Biochemist: Which surface of the target does this nanobody cover? The target is a bacterial restriction system protein containing an Mrr-like N-terminal domain.

Target: MEAEVASAITESELYVPLLQILDKAPGGFMTTAAIVVELENLFQPEGIDAEILKNRSDTHFSQKVRNIISHKNVPGNPINDGLVIYHSKRHGLEITDAGRAYLKRKGL

Starting nanobody: QVQLVESGGGLVQPGGRLRLSCAASGFTFRRYAMQWYRQSPGTERELVAAISGGDGFTDYGDSVKGRFTISRDNAKTTVYLEMNSLKPEDTATYYCSAQRGILEYWGRGTQVTVSS

Structure prediction before any mutation:
Amino acid sequence: MEAEVASAITESELYVPLLQILDKAPGGFMTTAAIVVELENLFQPEGIDAEILKNRSDTHFSQKVRNIISHKNVPGNPINDGLVIYHSKRHGLEITDAGRAYLKRKGL
Amino acid sequence: QVQLVESGGGLVQPGGRLRLSCAASGFTFRRYAMQWYRQSPGTERELVAAISGGDGFTDYGDSVKGRFTISRDNAKTTVYLEMNSLKPEDTATYYCSAQRGILEYWGRGTQVTVSS
Repeated sequence: MEAEVASAITESELYVPLLQILDKAPGGFMTTAAIVVELENLFQPEGIDAEILKNRSDTHFSQKVRNIISHKNVPGNPINDGLVIYHSKRHGLEITDAGRAYLKRKGL
Repeated sequence: QVQLVESGGGLVQPGGRLRLSCAASGFTFRRYAMQWYRQSPGTERELVAAISGGDGFTDYGDSVKGRFTISRDNAKTTVYLEMNSLKPEDTATYYCSAQRGILEYWGRGTQVTVSS
């Protein structure tokens, strides 16, 4: 008997869409809040991802987006891999030339 | 056409408070992140506060965290900045910004002056 698995968007499923929206953004940069909005517009999260985090005003989906920054030292993460720069003082992310090259190599 | 109109700026003493408003029209407000930036002459524009559209995630520049609060009213298509414990270094032109992907709009700004 298979256990019920919540339908949820994984953090890694956000990586390519993140690169794509940054690639199109002015200056290749977006604030974290703008990234959350744009990815929400693209994914239209439902179920557990649309639920408000306990004792917070934001959703599990928005937390997954912010976790890209929290997990910036994990191999495969776009910040770790040099595809994106996290700008802590600007509160946002910027795509690098390597990130744009990655998209071109994948036909994205 | 898109409009972002800031209001609520003015002259205030150190330690004072102000509430800025930014009335938005011409776009689907709830689908945009709303942001406040500020700039003094001769400096780069800096992020003051940001709020997402869908879930209300907020973020603040380090120098204003704990003193300023951003909020939005999607029914009134208005974003607010509550400014408390104002300091002379908060003196700047404050700009409202809306962003969704490649779309980015800016207001004309409102002056805030904190002077003893």

Structural biologist: Mainly the target helix from Thr32 to Asn41, plus flanking loops and His91 on a strand. Numbering is sequential along each chain, not by an antibody scheme. All structures and binding outcomes here come from computation rather than measurement.

Biochemist: What happens with arginine 31 to tryptophan, aspartate 55 to valine and glycine 56 to aspartate in the binder?

Structural biologist: Arg31 hydrogen-bonds to target Asn41, Asp55 to target Ser62, and Gly56 grazes target Ser57. Computed binding goes down sharply. No reliable pose emerges, so the cause is unclear, and the start remains the baseline.

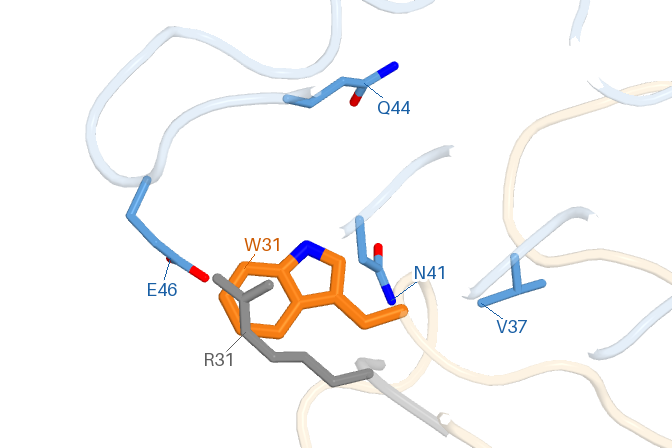
Arginine 31 to tryptophan near target Val37 and Asn41, with the old side chain gray, the new orange and target residues blue. In every panel, a dashed line is a polar contact in that particular model; the text counts only contacts that most of the models share.

Biochemist: And aspartate 59 to asparagine?

Structural biologist: Asp59, in CDR2, rests against target His91 and hydrogen-bonds to it. The design scores far below the baseline and cannot be placed confidently. Asparagine is similar in size, so the carboxylate probably matters.

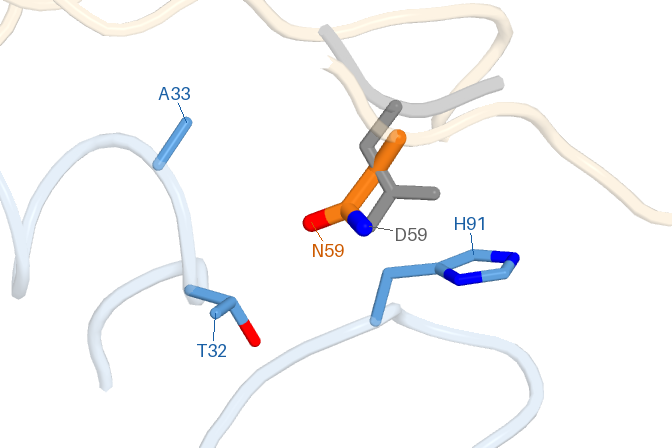
Aspartate 59 to asparagine beside target His91.

Biochemist: Isoleucine 102 to asparagine?

Structural biologist: Ile102, in CDR3, leans on target Lys24. Predicted affinity increases, making this the baseline. Asn102 only brushes target Lys24 and Pro26, while binder Asp55 gains a hydrogen bond to the target's Thr59 backbone. The local contacts don't explain the gain.

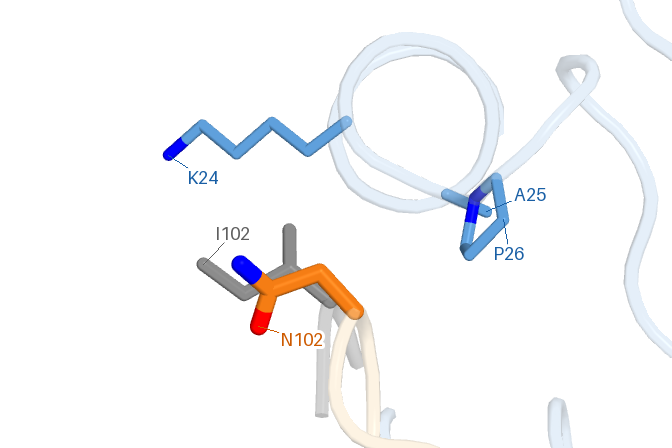
Isoleucine 102 to asparagine near target Lys24 and Pro26.

Biochemist: Arginine 31 to valine with alanine 50 to methionine?

Structural biologist: Arg31's backbone bonds to target Asn41, and Ala50 skims target Ala33. The modelled interaction gets much weaker, with no dependable pose. Methionine may crowd the helix, but neither mutation is isolated.

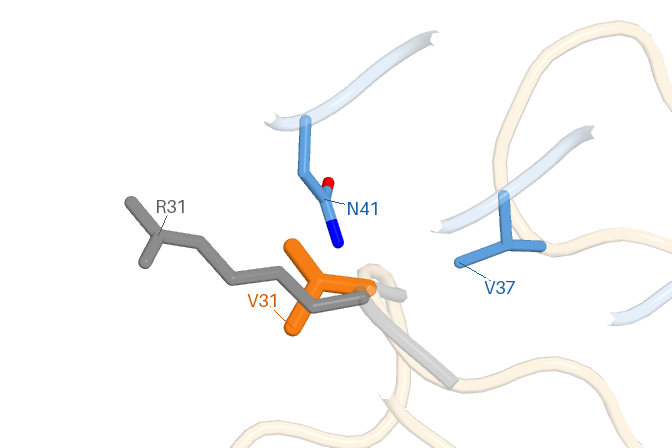
Arginine 31 to valine, overlaid on the baseline pose, near target Val37 and Asn41.

Biochemist: Aspartate 55 to asparagine with glutamine 99 to histidine?

Structural biologist: Asp55 bonds to target Thr59 and Ser62 but sits near the target's acidic Glu40 and Asp58. Gln99 touches target Ala34. Computed binding is essentially unchanged, so the baseline stays. Asn55 bonds to target Glu40 and Thr59, and His99 keeps glutamine's contact. Reduced repulsion may offset lost bonding.

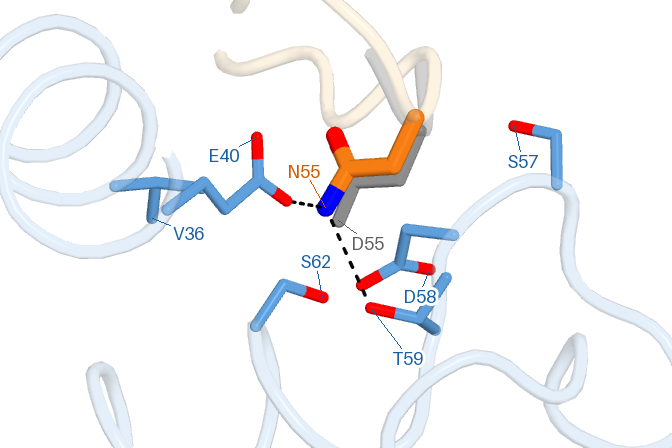
Aspartate 55 to asparagine among target Glu40, Thr59 and Ser62.

Biochemist: What about arginine 100 to tyrosine?

Structural biologist: Arg100, in CDR3, just reaches target Glu38 and Asn41. Predicted affinity decreases. Tyrosine lies against both, but that apparently cannot replace a positive charge near the glutamate.

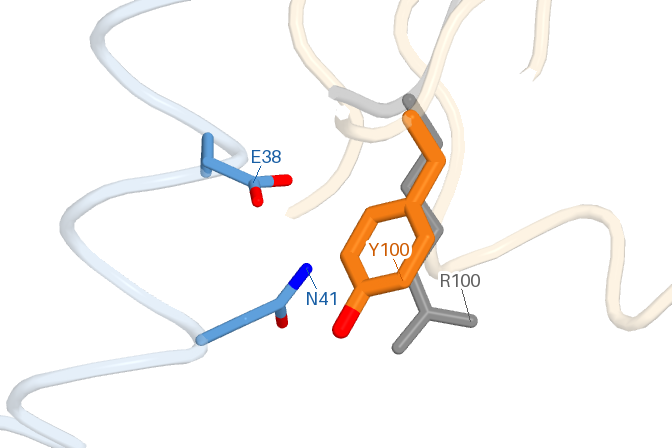
Arginine 100 to tyrosine beside target Glu38 and Asn41.

Biochemist: Tyrosine 32 to phenylalanine with aspartate 55 to asparagine?

Structural biologist: Tyr32, in CDR1, grazes target Val37, and Asp55 bonds to target Thr59 and Ser62. This scores below the baseline. Phe32 keeps the light contact, and Asn55 bonds only to target Glu40. Asparagine was tolerated earlier, which casts suspicion on phenylalanine.

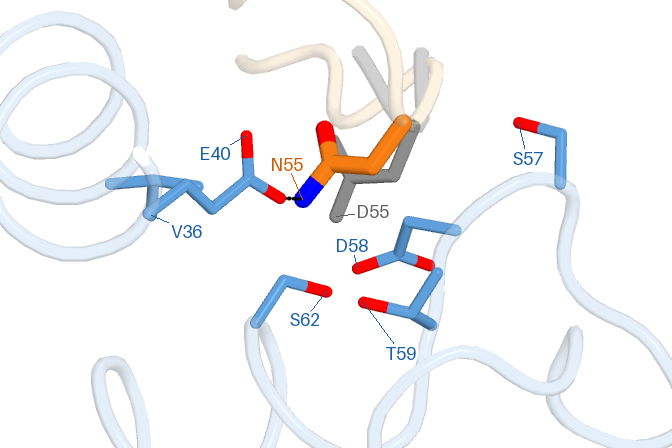
Aspartate 55 to asparagine near target Glu40 and Thr59.

Biochemist: Arginine 31 to serine with asparagine 102 to proline?

Structural biologist: Arg31 holds target Asn41 through its backbone, and Asn102 brushes target Lys24 and Pro26. Computed binding goes up, and both mutations join the baseline. Ser31 preserves the backbone bond, while Pro102 settles against target Lys24. Proline may stiffen CDR3, though either mutation could be responsible.

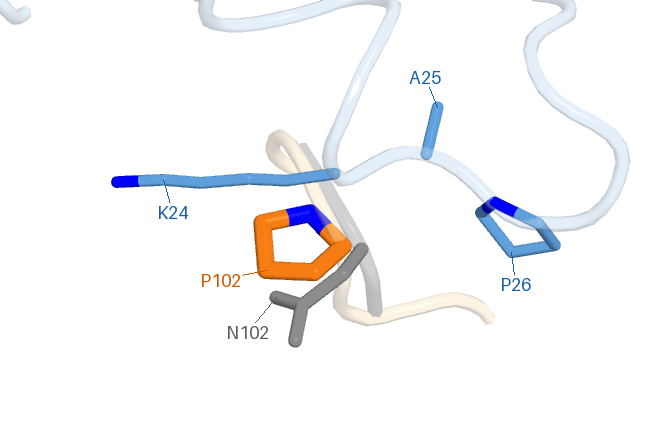
Asparagine 102 to proline beside target Lys24 and Pro26.

Biochemist: Serine 52 to threonine with phenylalanine 57 to glycine?

Structural biologist: In CDR2, Ser52 meets target Val36, and Phe57 covers target Thr32, Ala33 and Arg66. Predicted affinity decreases steeply, leaving no trustworthy pose. Removing the ring plausibly empties that patch, although threonine's extra methyl could contribute.

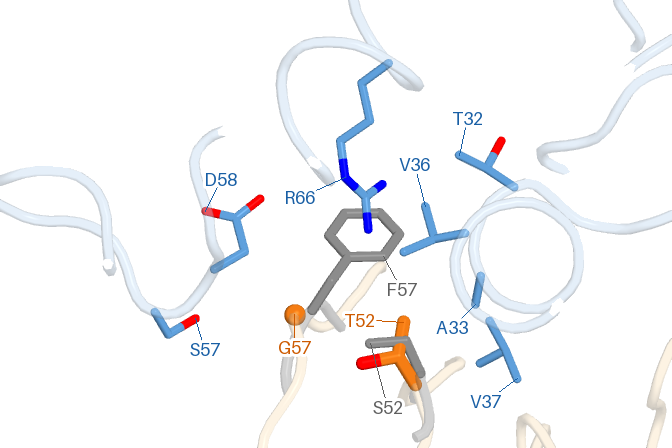
Phenylalanine 57 to glycine and serine 52 to threonine near target Thr32, Ala33, Val36 and Arg66.

Biochemist: Arginine 100 to isoleucine with proline 102 to lysine?

Structural biologist: Arg100 skims target Glu38 and Asn41, and Pro102 rests on target Lys24. The modelled interaction gets weaker. Ile100 has no consistent partner, Lys102 makes only glancing contact, and binder Gly101 loses its backbone bond to target Glu38. Moving positive charge from near a glutamate to near a lysine is probably unfavorable.

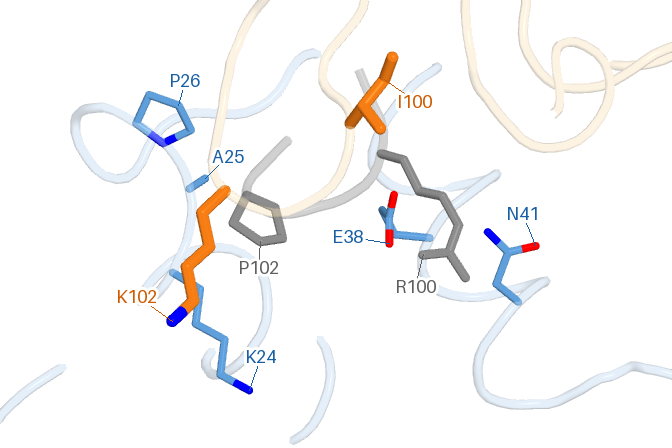
Proline 102 to lysine and arginine 100 to isoleucine near target Lys24 and Glu38.

Biochemist: Phenylalanine 57 to histidine with proline 102 to isoleucine?

Structural biologist: Phe57 spans target Thr32, Ala33 and Arg66, while Pro102 meets target Lys24. Computed binding goes far down, without a settled pose. The start accommodates Ile102, so the smaller, more polar ring is the likelier cause.

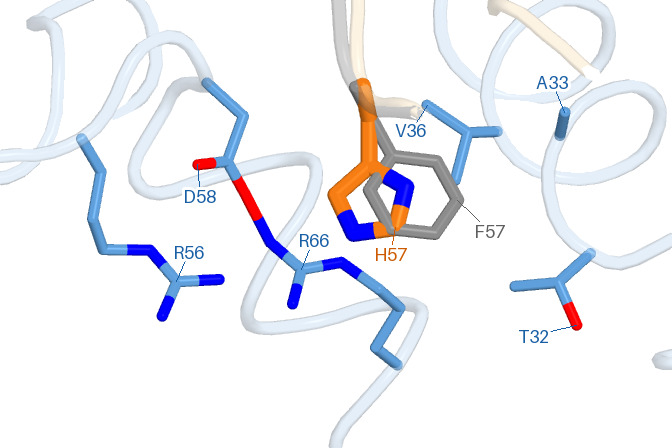
Phenylalanine 57 to histidine, overlaid on the baseline pose, near target Thr32, Ala33 and Arg66.

Biochemist: Arginine 100 to tryptophan?

Structural biologist: Arg100 still lightly touches target Glu38 and Asn41. The design scores far below the baseline, and its placement is uncertain. As with tyrosine, the charge is gone, and the larger ring may also fit poorly.

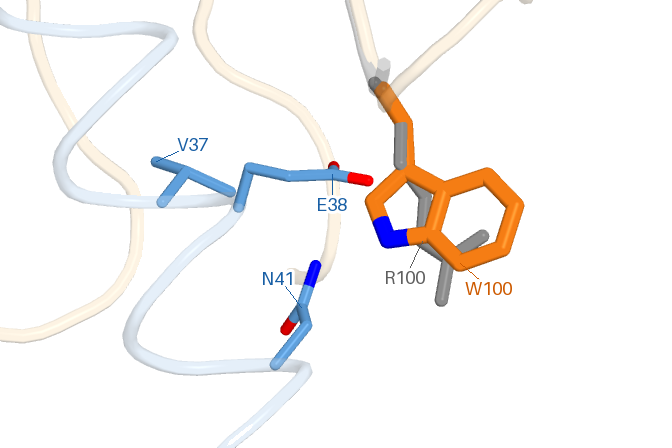
Arginine 100 to tryptophan beside target Glu38 and Asn41.

Biochemist: Tyrosine 32 to phenylalanine alone?

Structural biologist: Tyr32 has only marginal contact with target Val37. Predicted affinity decreases. Phe32 makes the same contact, so the interface offers no explanation. Perhaps the hydroxyl supports the binder's own loops.

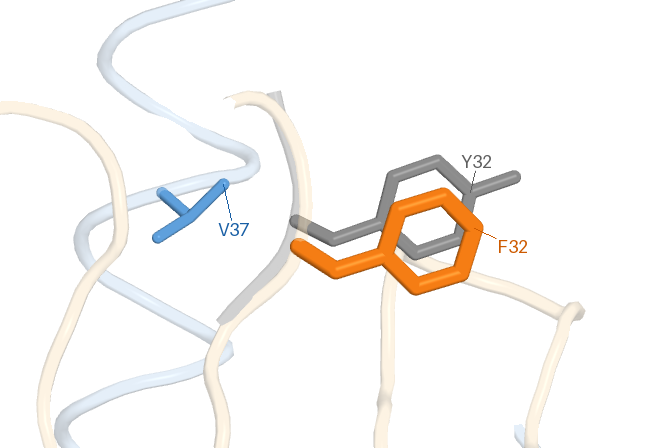
Tyrosine 32 to phenylalanine beside target Val37.

Biochemist: Alanine 33 to leucine, glycine 54 to aspartate and glycine 101 to serine?

Structural biologist: Binder Ala33 nestles against target Ala33, Ala34 and Val37. Gly54 grazes target Glu40, and Gly101's backbone bonds to target Glu38. The modelled interaction gets much weaker. The pose shifts: Leu33 loses target Val37, Asp54 finds no stable partner and Ser101 lacks the backbone bond. These positions may need small residues, but their effects are not separated.

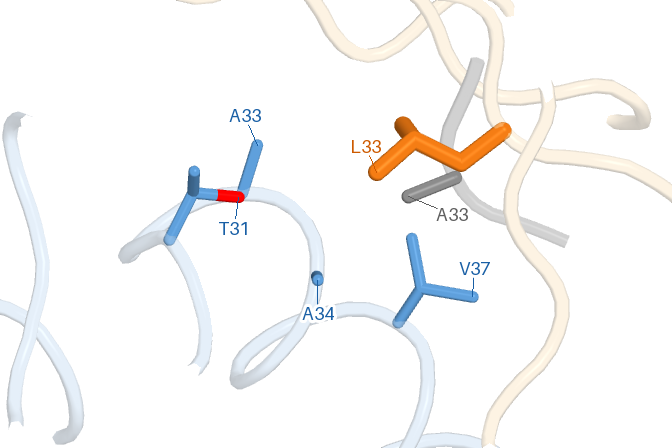
Binder alanine 33 to leucine against target Ala33, Ala34 and Val37.

Biochemist: Aspartate 59 to leucine with proline 102 to tyrosine?

Structural biologist: Asp59 bonds to target His91, and Pro102 contacts target Lys24. Computed binding goes down heavily, with no convincing pose. Leucine's side chain cannot hydrogen-bond, which fits a need for the carboxylate, though tyrosine may add harm.

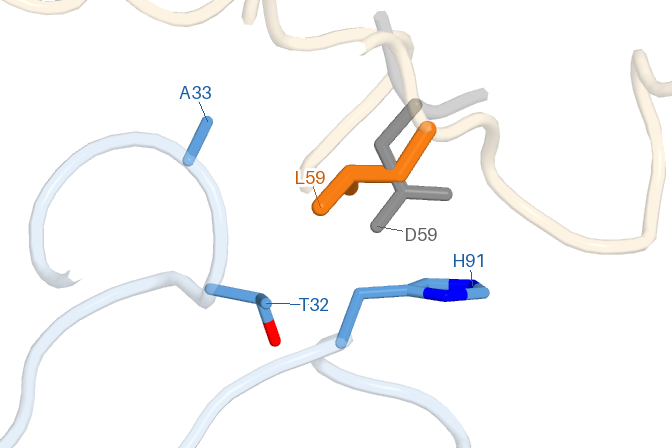
Aspartate 59 to leucine beside target His91.

Biochemist: Glycine 53 to alanine, aspartate 55 to serine and glutamate 104 to leucine?

Structural biologist: Gly53 hardly reaches target Val37, and Glu104 skims target Pro26. Asp55 bonds to target Ser62, close to the like charge of target Glu40. Predicted affinity increases, and all three enter the baseline. Ala53 and Leu104 now press against those nonpolar partners, Ser55 hydrogen-bonds to target Glu40 and Thr59, and binder Arg100 gains a salt bridge with target Glu38. Better packing and less repulsion probably help, in unknown shares.

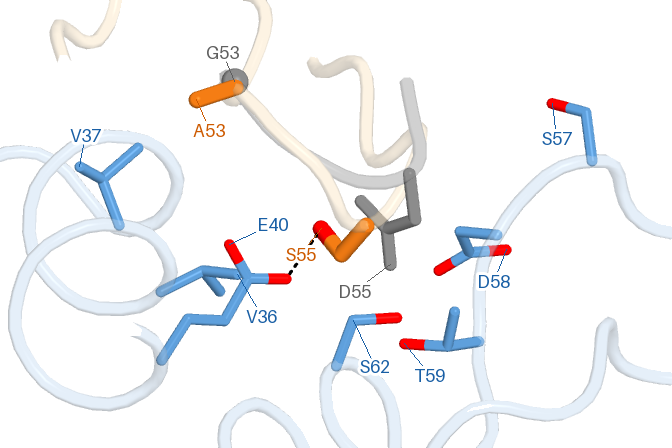
Aspartate 55 to serine and glycine 53 to alanine near target Val37, Glu40 and Thr59.

Biochemist: Alanine 33 to tryptophan, serine 55 to glutamine and phenylalanine 57 to asparagine?

Structural biologist: Binder Ala33 touches target Ala34 and Val37, Ser55 bonds to target Glu40 and Thr59, and Phe57 covers target Thr32, Ala33, Asp58 and Arg66. This scores far below the baseline and yields no reliable pose. Crowding the helix and losing the phenyl ring are both plausible causes.

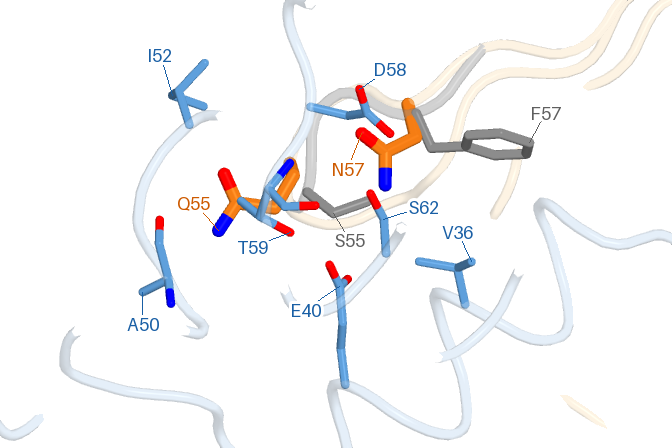
Serine 55 to glutamine and phenylalanine 57 to asparagine, overlaid on the baseline pose, near target Glu40, Asp58 and Thr59.

Biochemist: Which design comes out best?

Structural biologist: The one carrying Ser31, Ala53, Ser55, Pro102 and Leu104. It scores far above the start, with a confidently predicted interface.

Its sequence: QVQLVESGGGLVQPGGRLRLSCAASGFTFRSYAMQWYRQSPGTERELVAAISAGSGFTDYGDSVKGRFTISRDNAKTTVYLEMNSLKPEDTATYYCSAQRGPLLYWGRGTQVTVSS

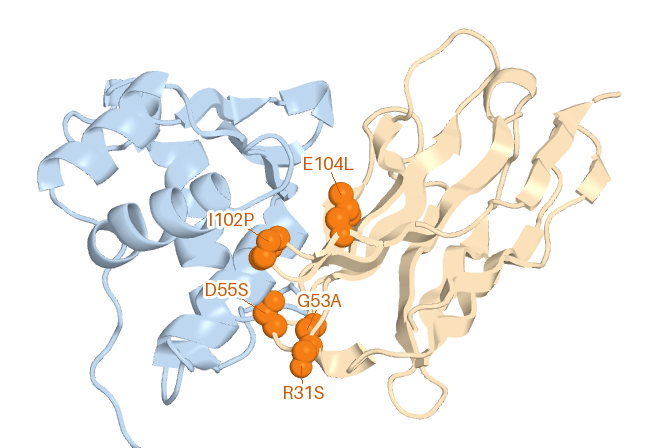
The final complex, with the target pale blue, the binder pale orange and mutated side chains as orange spheres.

Biochemist: So what does this target want from a binder?

Structural biologist: The predictions favor small binder residues against the helix, namely Ala33, Ser52 and Ala53, with Phe57's hydrophobic ring alongside. Target His91 is held by binder Asp59, Leu47 and the Tyr60 backbone, and target Thr31 by binder Gln35. The target's glutamates suit different partners: small, neutral Ser55 for Glu40, and positive Arg100 plus the Gly101 backbone for Glu38. At the edge, the best design pairs Pro102 with a nonpolar Leu104 over target Pro26, although neither is tested alone.

The predictions argue against replacing binder Asp59, removing Tyr32's hydroxyl or putting aromatics at position 100. Less directly, from combined mutations, they disfavor losing Phe57 or adding bulk at binder position 33.